# An antibody Fv against a DUF1653 domain-containing protein

We begin with an antibody Fv whose VL loops lie across the target's strands and C-terminal tail, while VH reaches both that tail and the N-terminus. The target is a DUF1653 domain-containing protein from unclassified Planctomycetota.

Target: MNDIPIKVRAYSGYRAEERPMGFLLGDREYRVKEVLRSTHEERGGKRVRSFRVLTEEKEVYSLYYAEEEDQWYLETAF

Starting design: VH: QVKLVESGGGVVQPGRSLRLSCEASGFTFDDPWDHWVRQAPGKGLEWVAVIRSKSGTIYYADSVKGRFTISRDNSKNTVFMQMDSLRAEDTAVYYCHRVYDSSDKLFSYWGQGTLVTVSS VL: DIQMTQSPSTLSASVGDRVTITCRASQFIFNYVAWYQQKPGKAPKLLIYKANNLSSGVPSRFSGSGSETHFTLTISSLQPDDVATYYCQESLINPLTFGQGTKVEIK

The two are predicted to dock like this:
């Protein structure tokens, strides 16, 4: 696996809708300014919630939450 | 150790469709990314689309969204790209590029390309 | 999308010269950059991945460096076989992006 496990501060609100508000990658903390895209997907038969986010630094990242693993990842290509 | 062969290119009029195939042979990686990359005559490389083997995760370049569809047939180890509503600017050599990151080593294989010409 | 700005567009040097090509990313991509060599009529060939790892079979005169947003490909002693066009590519986040390319020529 080449995706990076990350820690995410997520808002789950009254309606239990989760969205990332920030994440820690290595020693760097990022704050999410905007969720550009959000989808519910299945990947290899497992449920994933995917998010494309814009940070306050104006950087774009792709994150996902693997529901059965209860684990957030930064998606990487190679 | 892995060989990729593209097919399906040709000459078509604007507005028509083509279907490209990329057939892989040799070693099968657990979960590679399969990309389409194109190169217009005399121009640089342009990334077009990708599909991840296991998850089926797909991304497209903005220039082709809504017109091109990438897919795969795992039983035939083949990746396809259906190209609809073709335009002159889609004229290019289309390469398939398979990439697998094992955490220790990166495996990168390219096909030889197939030419798509869109002209009146 | 991440923009990759590559320079120079064309580079002319003598055999034996040290050649440096640069690539700048529009955001942090850590070390997630790849470099490719392409000769006319051929598919690209991977040279460097993860900024500084030499791909299998690539001559040791090729090296990569950099992190974050600024990356370089270096040919320590240019050889005739190195006449080609070189591309950087960010490899962090799909959709991926190539640099514009650098054509390397012998004087």
């Amino acid at each position: 696996m080449n995706d990076i496990p990350i820690k995410v501060r997520a808002y789950s609100g009254y309606r239990a809708e989760e969205r990332p508000m920030g994440f820690l990658l290595g020693d760097r903390e990022y704050r999410v300014k905007e969720v550009l895209r959000s989808t519910h997907e299945e990947r290899g038969g497992k449920r994933v919630r995917s998010f494309r986010v814009l940070t306050e630094e104006k950087e774009v990242y792709s994150l996902y939450y693997a529901e059965e693993e209860d684990q957030w990842y930064l998606e990487t290509a190679f | 150790q892995v060989k990729l062969v593209e097919s399906g290119g040709g000459v078509v009029q604007p507005g028509r469709s083509l279907r490209l195939s990329c057939e892989a042979s040799g070693f099968t990686f657990d979960d590679p990314w399969d990309h389409w990359v194109r190169q217009a005559p005399g121009k640089g490389l342009e990334w077009v689309a990708v599909i991840r083997s296991k998850s089926g995760t797909i991304y497209y370049a903005d220039s082709v969204k809504g017109r091109f569809t990438i897919s795969r047939d795992n039983s035939k180890n083949t990746v396809f790209m259906q190209m609809d509503s073709l335009r002159a600017e889609d004229t290019a050599v289309y390469y398939c590029h398979r990439v697998y990151d094992s955490s220790d080593k990166l495996f990168s294989y390219w096909g030889q390309g197939t030419l798509v010409t869109v002209s009146s | 999308d991440i923009q990759m700005t590559q320079s120079p567009s064309t580079l002319s040097a003598s055999v034996g010269d040290r050649v440096t090509i640069t690539c700048r990313a529009s955001q942090f991509i850590f070390n997630y950059v790849a470099w490719y060599q392409q000769k006319p009529g051929k598919a690209p060939k991977l040279l460097i991945y993860k900024a500084n790892n030499l791909s299998s079979g690539v001559p040791s005169r090729f090296s990569g460096s950099g992190s974050e947003t600024h990356f370089t490909l270096t040919i320590s002693s240019l050889q005739p076989d190195d006449v080609a066009t070189y591309y950087c590519q960010e490899s962090l986040i799909n959709p991926l992006t190539f640099g514009q390319g650098t054509k390397v020529e012998i004087k």

Every structure and binding effect here is predicted, and none is measured. Numbering is sequential along each chain, and I mark binder residues VH or VL.

Look first at the tail. Target Ala77 and Phe78 hydrogen-bond to the CDR-L3 backbone and are surrounded by VL Tyr32 and Leu96 and VH Trp33, Val99 and Leu106. Nearby, VL Phe30, Leu92 and Ile93 gather around target Tyr61, while VH Arg52 forms a salt bridge with target Asp3.

## VL Phe30 to Tyr and VL Asn94 to Trp

In the model, these substitutions appear to leave the Fv far better at binding than the starting design. VL Tyr30 keeps the contact with target Leu25, adds one with target Arg28, and hydrogen-bonds to the target's Leu25 backbone and Tyr30, as its new hydroxyl allows.

VL Asn94 offered only a backbone hydrogen bond to target Arg52. The tryptophan pairs backbones with target Val60 and spreads over target Val60, Tyr61, Ser62 and Ala77. Some VH hydrogen bonds disappear, but the new contacts presumably outweigh them. We carry both substitutions forward, unable to divide the credit.

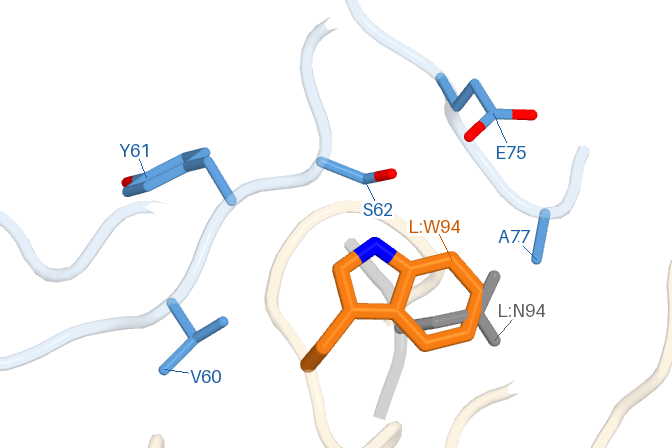
VL Asn94 to Trp by target Val60, Tyr61, Ser62, Glu75 and Ala77, with the overlaid old side chain gray, the new one orange and target residues blue. Only one of the repeated predictions is pictured each time, with dashes for its possible hydrogen bonds; the discussion ignores those that don't recur across predictions.

## VL Tyr32 to Leu and VL Ser91 to Trp

Modeling suggests that this pair loses much of the affinity of the best design so far. There, VL Tyr32 rests against target Ile4 and Thr76, and VL Ser91 hydrogen-bonds to target Ala77 and Phe78. The variant cannot be placed reliably, so we have no new contacts to read. An indole may be too bulky so close to the tail, though losing the tyrosine ring could also matter.

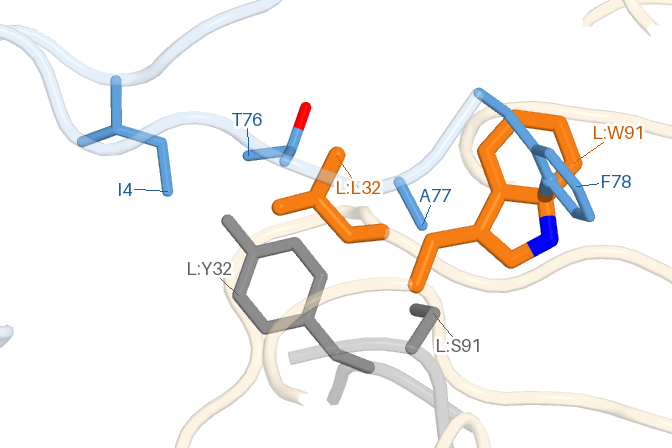
VL Ser91 to Trp and Tyr32 to Leu, with target Ile4, Thr76, Ala77 and Phe78.

## VH Arg52 to Gly and VL Ser91 to Asn

Here the predicted outcome is a large loss of affinity. VH Arg52, in CDR-H2, bridges target Asp3 and Glu75 in the best design so far, and glycine can replace neither salt bridge. Asparagine also puts a larger polar group against the tail. Either could explain why no dependable complex emerges.

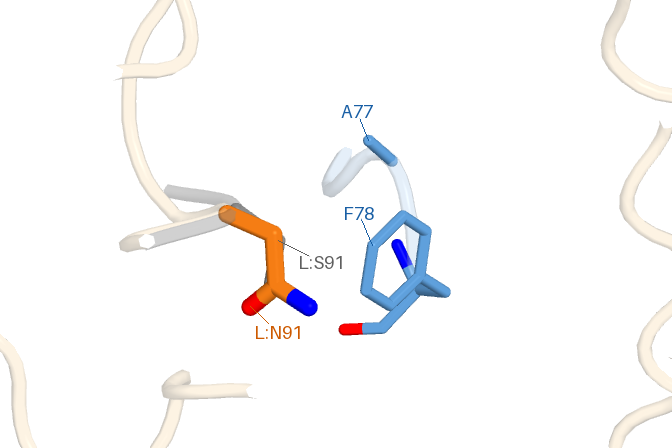
VL Ser91 to Asn, overlaid on the earlier pose beside target Ala77 and Phe78.

## VL Phe28 to Glu and VL Tyr30 to Ser

The modeled complex suggests that these CDR-L1 substitutions greatly loosen binding relative to the best design so far. VL Glu28 still lies against target Arg28 and even adds a salt bridge. But VL Ser30 makes no lasting contact, giving up the tyrosine's interactions with target Leu25, Arg28 and Tyr30. My inference is that a new charge pair cannot repay the loss of a well-seated ring.

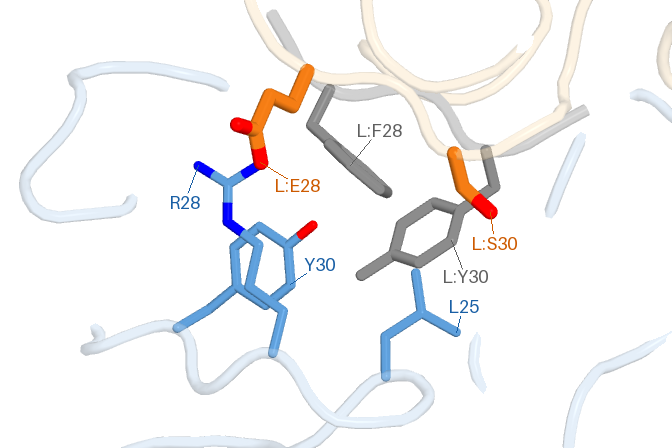
VL Tyr30 to Ser and Phe28 to Glu, with target Leu25, Arg28 and Tyr30.

## VL Tyr32 to Trp and VL Trp94 to Leu

This variant is predicted to bind far worse. It has no clear docking position, so we reason from the old contacts. Leucine probably cannot span target Val60, Tyr61, Ser62 and Ala77 as VL Trp94 does. Yet the starting design docks with asparagine there, so crowding by VL Trp32 near target Ile4 and Thr76 is also a suspect.

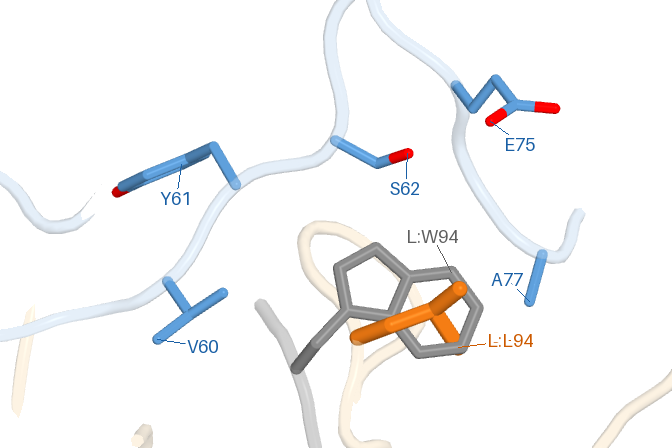
VL Trp94 to Leu, overlaid on the earlier pose by target Val60, Tyr61, Ser62 and Ala77.

## VH Tyr59 to Lys and VL Leu92 to Ala

Set against the best design so far, this variant's computed binding is far inferior. VH Tyr59 lies against target Arg52 and hydrogen-bonds to target Ser62, while VL Leu92 touches target Leu25 and Tyr61. Lysine would bring positive charge beside an arginine, and alanine would shrink a hydrophobic contact. Both are plausible costs, though the variant's placement is uncertain.

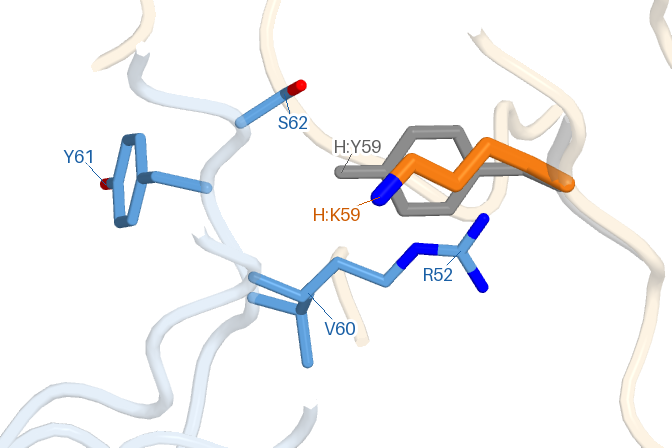
VH Tyr59 to Lys, overlaid on the earlier pose by target Arg52, Val60, Tyr61 and Ser62.

## VH Ser55 to Gly, VH Gly56 to Asn and VL Ser91 to Ala

In the model, this trio appears to leave the Fv better at binding. In CDR-H2, VH Gly55 largely gives up the serine's contact with target Arg43, while VH Asn56 reaches target Glu41, which the glycine did not engage.

VL Ala91 still nestles against the tail and pairs backbones with target Ala77. The serine's hydrogen bond to the target Phe78 backbone goes, but VH Trp33 now makes one. Target Phe78 also gains VL Tyr32 as a neighbor and loses VH Val99. Small size therefore seems to matter more than a hydroxyl at VL position 91. We carry all three forward.

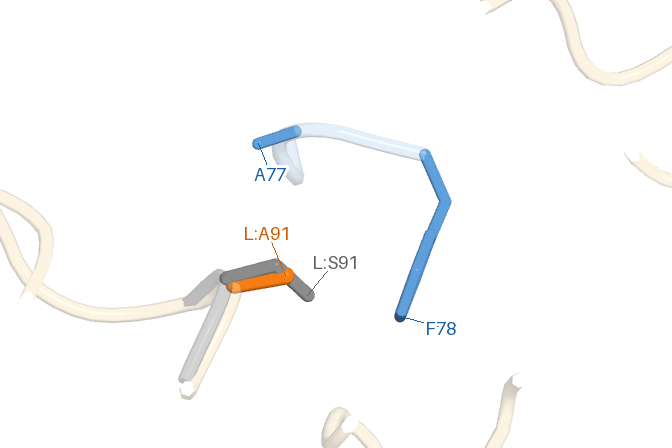
VL Ser91 to Ala, with target Ala77 and Phe78.

## VH Leu106 to Asp, VL Leu92 to Phe and VL Ile93 to Glu

Modeling suggests a steep fall in affinity from the new best design so far. VH Leu106 touches target Phe78, VL Leu92 and Ile93 share target Tyr61, and the isoleucine also meets target Glu59. No trustworthy arrangement emerges, but the chemistry looks unfavorable: two hydrophobic contacts become carboxylates, one beside a target acid.

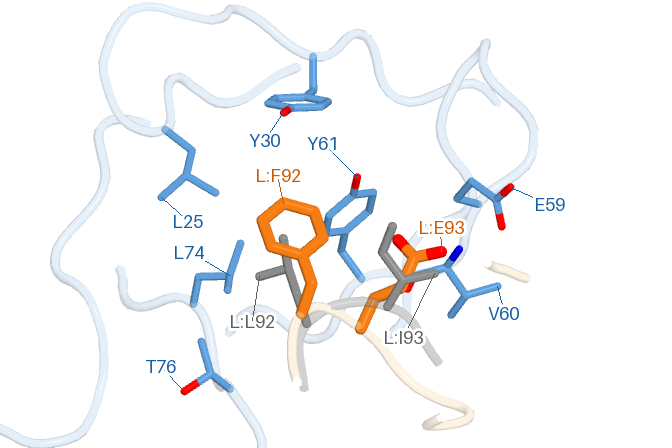
VL Leu92 to Phe and Ile93 to Glu, overlaid on the earlier pose by target Leu25, Glu59 and Tyr61.

## VH Asn56 to Asp, VL Leu92 to Tyr and VL Ile93 to Val

For these substitutions, the prediction is a large loss of affinity. VH Asp56 could repel target Glu41, which the asparagine touches. Around target Tyr61, tyrosine adds bulk while valine trims it away. Without a settled complex, we cannot tell which matters most.

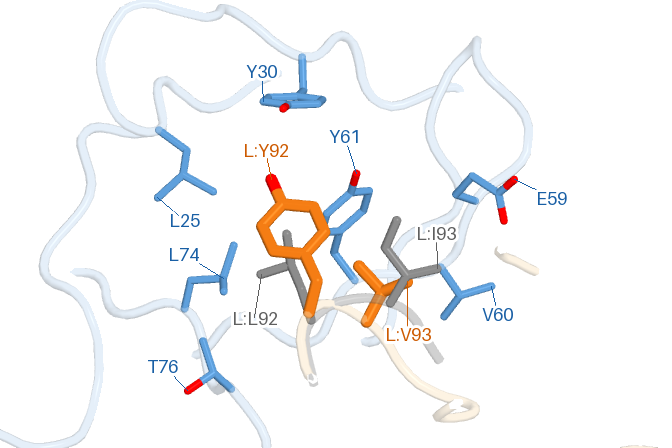
VL Leu92 to Tyr and Ile93 to Val, overlaid on the earlier pose by target Leu25, Glu59 and Tyr61.

## VH Asp101 to Glu, VL Lys50 to Arg and VL Leu92 to Tyr

The model suggests that this combination loosens binding sharply. The first two substitutions preserve charge but lengthen side chains that already touch the target, at its Asn2 and Phe78 respectively. The third again puts a ring where leucine meets target Tyr61. Crowding is a reasonable guess, although the new contacts are unresolved.

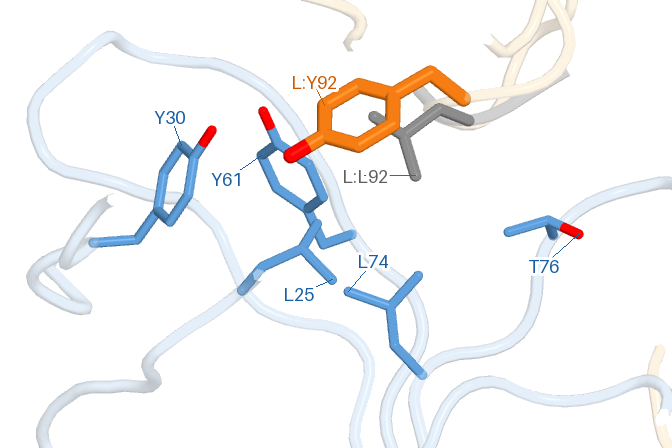
VL Leu92 to Tyr, overlaid on the earlier pose by target Leu25, Tyr30, Tyr61, Leu74 and Thr76.

## VL Gln27 to Lys, VL Ala34 to Phe and VL Ile93 to Trp

This variant is expected to bind far worse. VL Gln27 hydrogen-bonds to target Glu59, so lysine might seem a natural partner. But VL Ala34 already touches target Phe78, and VL Ile93 sits against target Glu59 and Tyr61. Large rings may fit at neither site, which could be why the model finds no convincing placement.

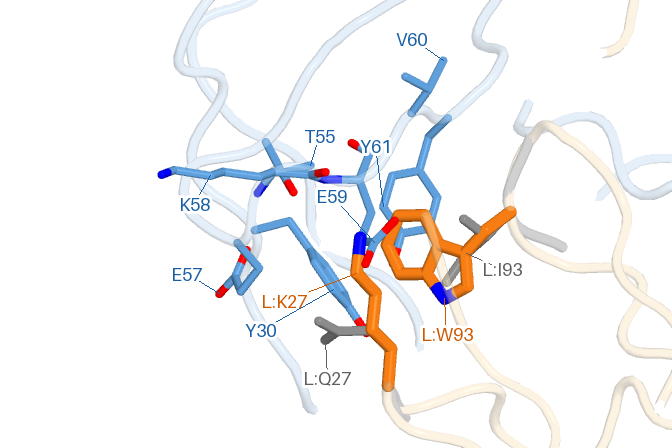
VL Ile93 to Trp and Gln27 to Lys, overlaid on the earlier pose by target Glu57, Glu59 and Tyr61.

## VL Leu92 to Ile and VL Leu96 to Phe

Compared with the best design so far, this pair's predicted binding is much weaker. These CDR-L3 leucines meet target Tyr61 and Ala77 respectively. Both replacements are hydrophobic too, yet the docking becomes uncertain. That points toward shape: isoleucine branches nearer the backbone, and phenylalanine needs more room beside the tail.

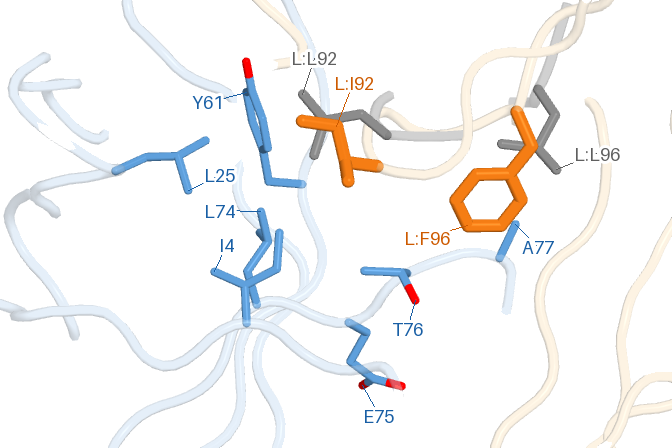
VL Leu92 to Ile and Leu96 to Phe, with target Leu25, Tyr61, Thr76 and Ala77.

## VH Pro32 to Tyr, VH Ser102 to Asp and VL Val33 to Leu

In the model, these substitutions appear to improve binding. Neither VH position, in CDR-H1 and CDR-H3, holds a steady target contact before or after, and VL position 33 only grazes target Phe78 with either side chain. Elsewhere, VH Asn56 gains a backbone hydrogen bond to target Glu41, and VH Trp33 loses its bond to target Phe78. The contacts do not explain the gain. All three go forward.

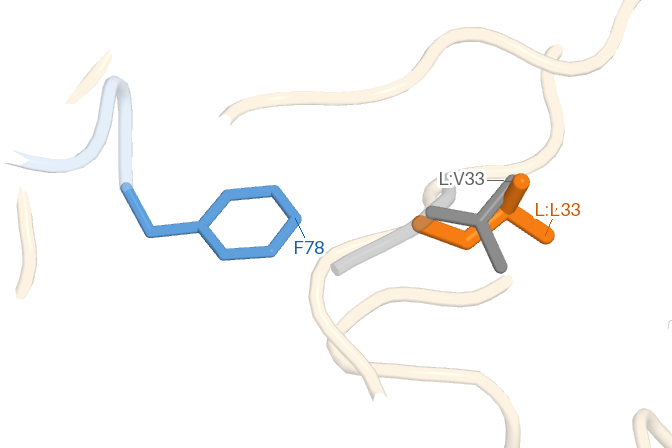
VL Val33 to Leu, with target Phe78.

## VH Arg52 to Leu, VH Gly55 to Leu and VH Val99 to Pro

Modeling suggests that this variant has far less affinity than the updated best design so far. Replacing VH Arg52 removes a like charge near target Arg43, but again sacrifices the salt bridges to target Asp3 and Glu75. VH Gly55 and Val99 only brush the target, though replacing glycine or introducing proline could reshape their loops. With no reliable structure, these remain possibilities.

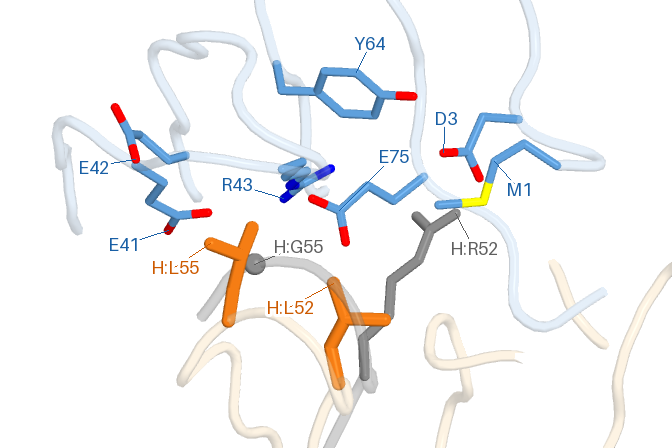
VH Arg52 to Leu and Gly55 to Leu, with target Asp3, Glu41, Arg43 and Glu75.

## VL Tyr32 to His and VL Ala91 to Arg

The computed outcome for this pair is a large drop in affinity. VL Tyr32 covers target Ile4, Thr76 and Phe78, and histidine offers a smaller, more polar ring. Arginine puts a long, charged chain where a methyl group meets target Ala77 and Phe78. The binding mode is undetermined, but crowding would fit the other large replacements at VL position 91.

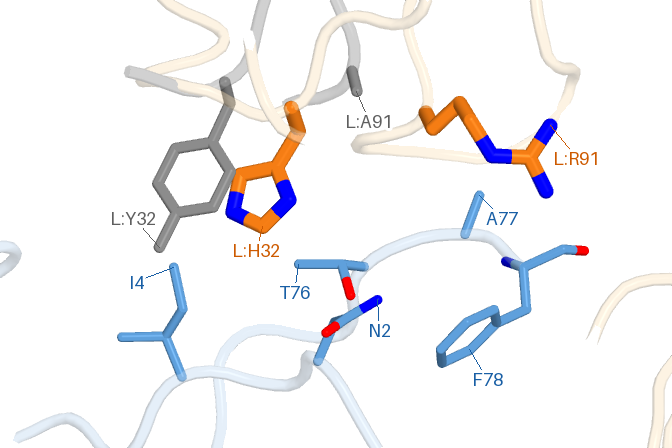
VL Tyr32 to His and Ala91 to Arg, with target Asn2, Ile4, Thr76, Ala77 and Phe78.

## What this target wants from a binder

The best design overall combines VH Pro32 to Tyr, Ser55 to Gly, Gly56 to Asn and Ser102 to Asp with VL Phe30 to Tyr, Val33 to Leu, Ser91 to Ala and Asn94 to Trp. It is predicted to bind far better than the start, through a confidently modeled interface.

Final design: VH: QVKLVESGGGVVQPGRSLRLSCEASGFTFDDYWDHWVRQAPGKGLEWVAVIRSKGNTIYYADSVKGRFTISRDNSKNTVFMQMDSLRAEDTAVYYCHRVYDDSDKLFSYWGQGTLVTVSS VL: DIQMTQSPSTLSASVGDRVTITCRASQFIYNYLAWYQQKPGKAPKLLIYKANNLSSGVPSRFSGSGSETHFTLTISSLQPDDVATYYCQEALIWPLTFGQGTKVEIK

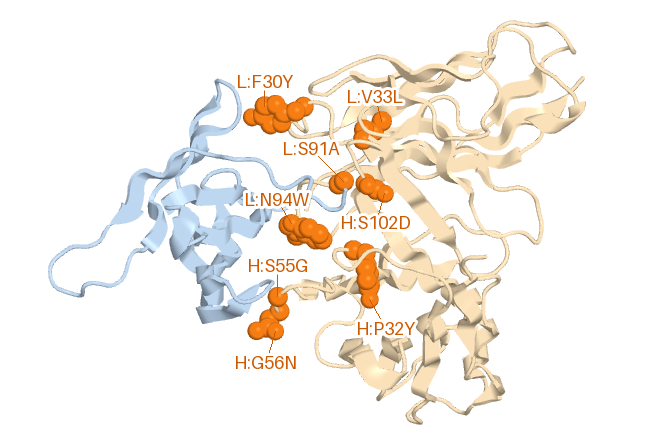
The whole final complex, with the target pale blue, the binder pale orange and side chains that differ from the start as orange spheres.

Because substitutions always come in groups here, each positional preference is an inference. Along the strands, the predictions favor broad aromatic residues that also hydrogen-bond: VL Tyr30 at target Leu25, Arg28 and Tyr30, VL Trp94 across target Val60 to Ser62, and VH Tyr59 at target Arg52 and Ser62. Around target Tyr61, they favor keeping the aliphatic VL Leu92 and Ile93.

At the tail, they favor a small residue at VL position 91, pairing backbones with target Ala77, within a largely hydrophobic surround of VL Tyr32, Ala34 and Leu96 and VH Trp33 and Leu106. In CDR-H2, they favor positive VH Arg52 between target Asp3 and Glu75, and neutral VH Asn56 beside target Glu41.

They disfavor extra bulk against the tail, new carboxylates at hydrophobic contacts or beside target acids, and trading well-seated rings for a salt bridge.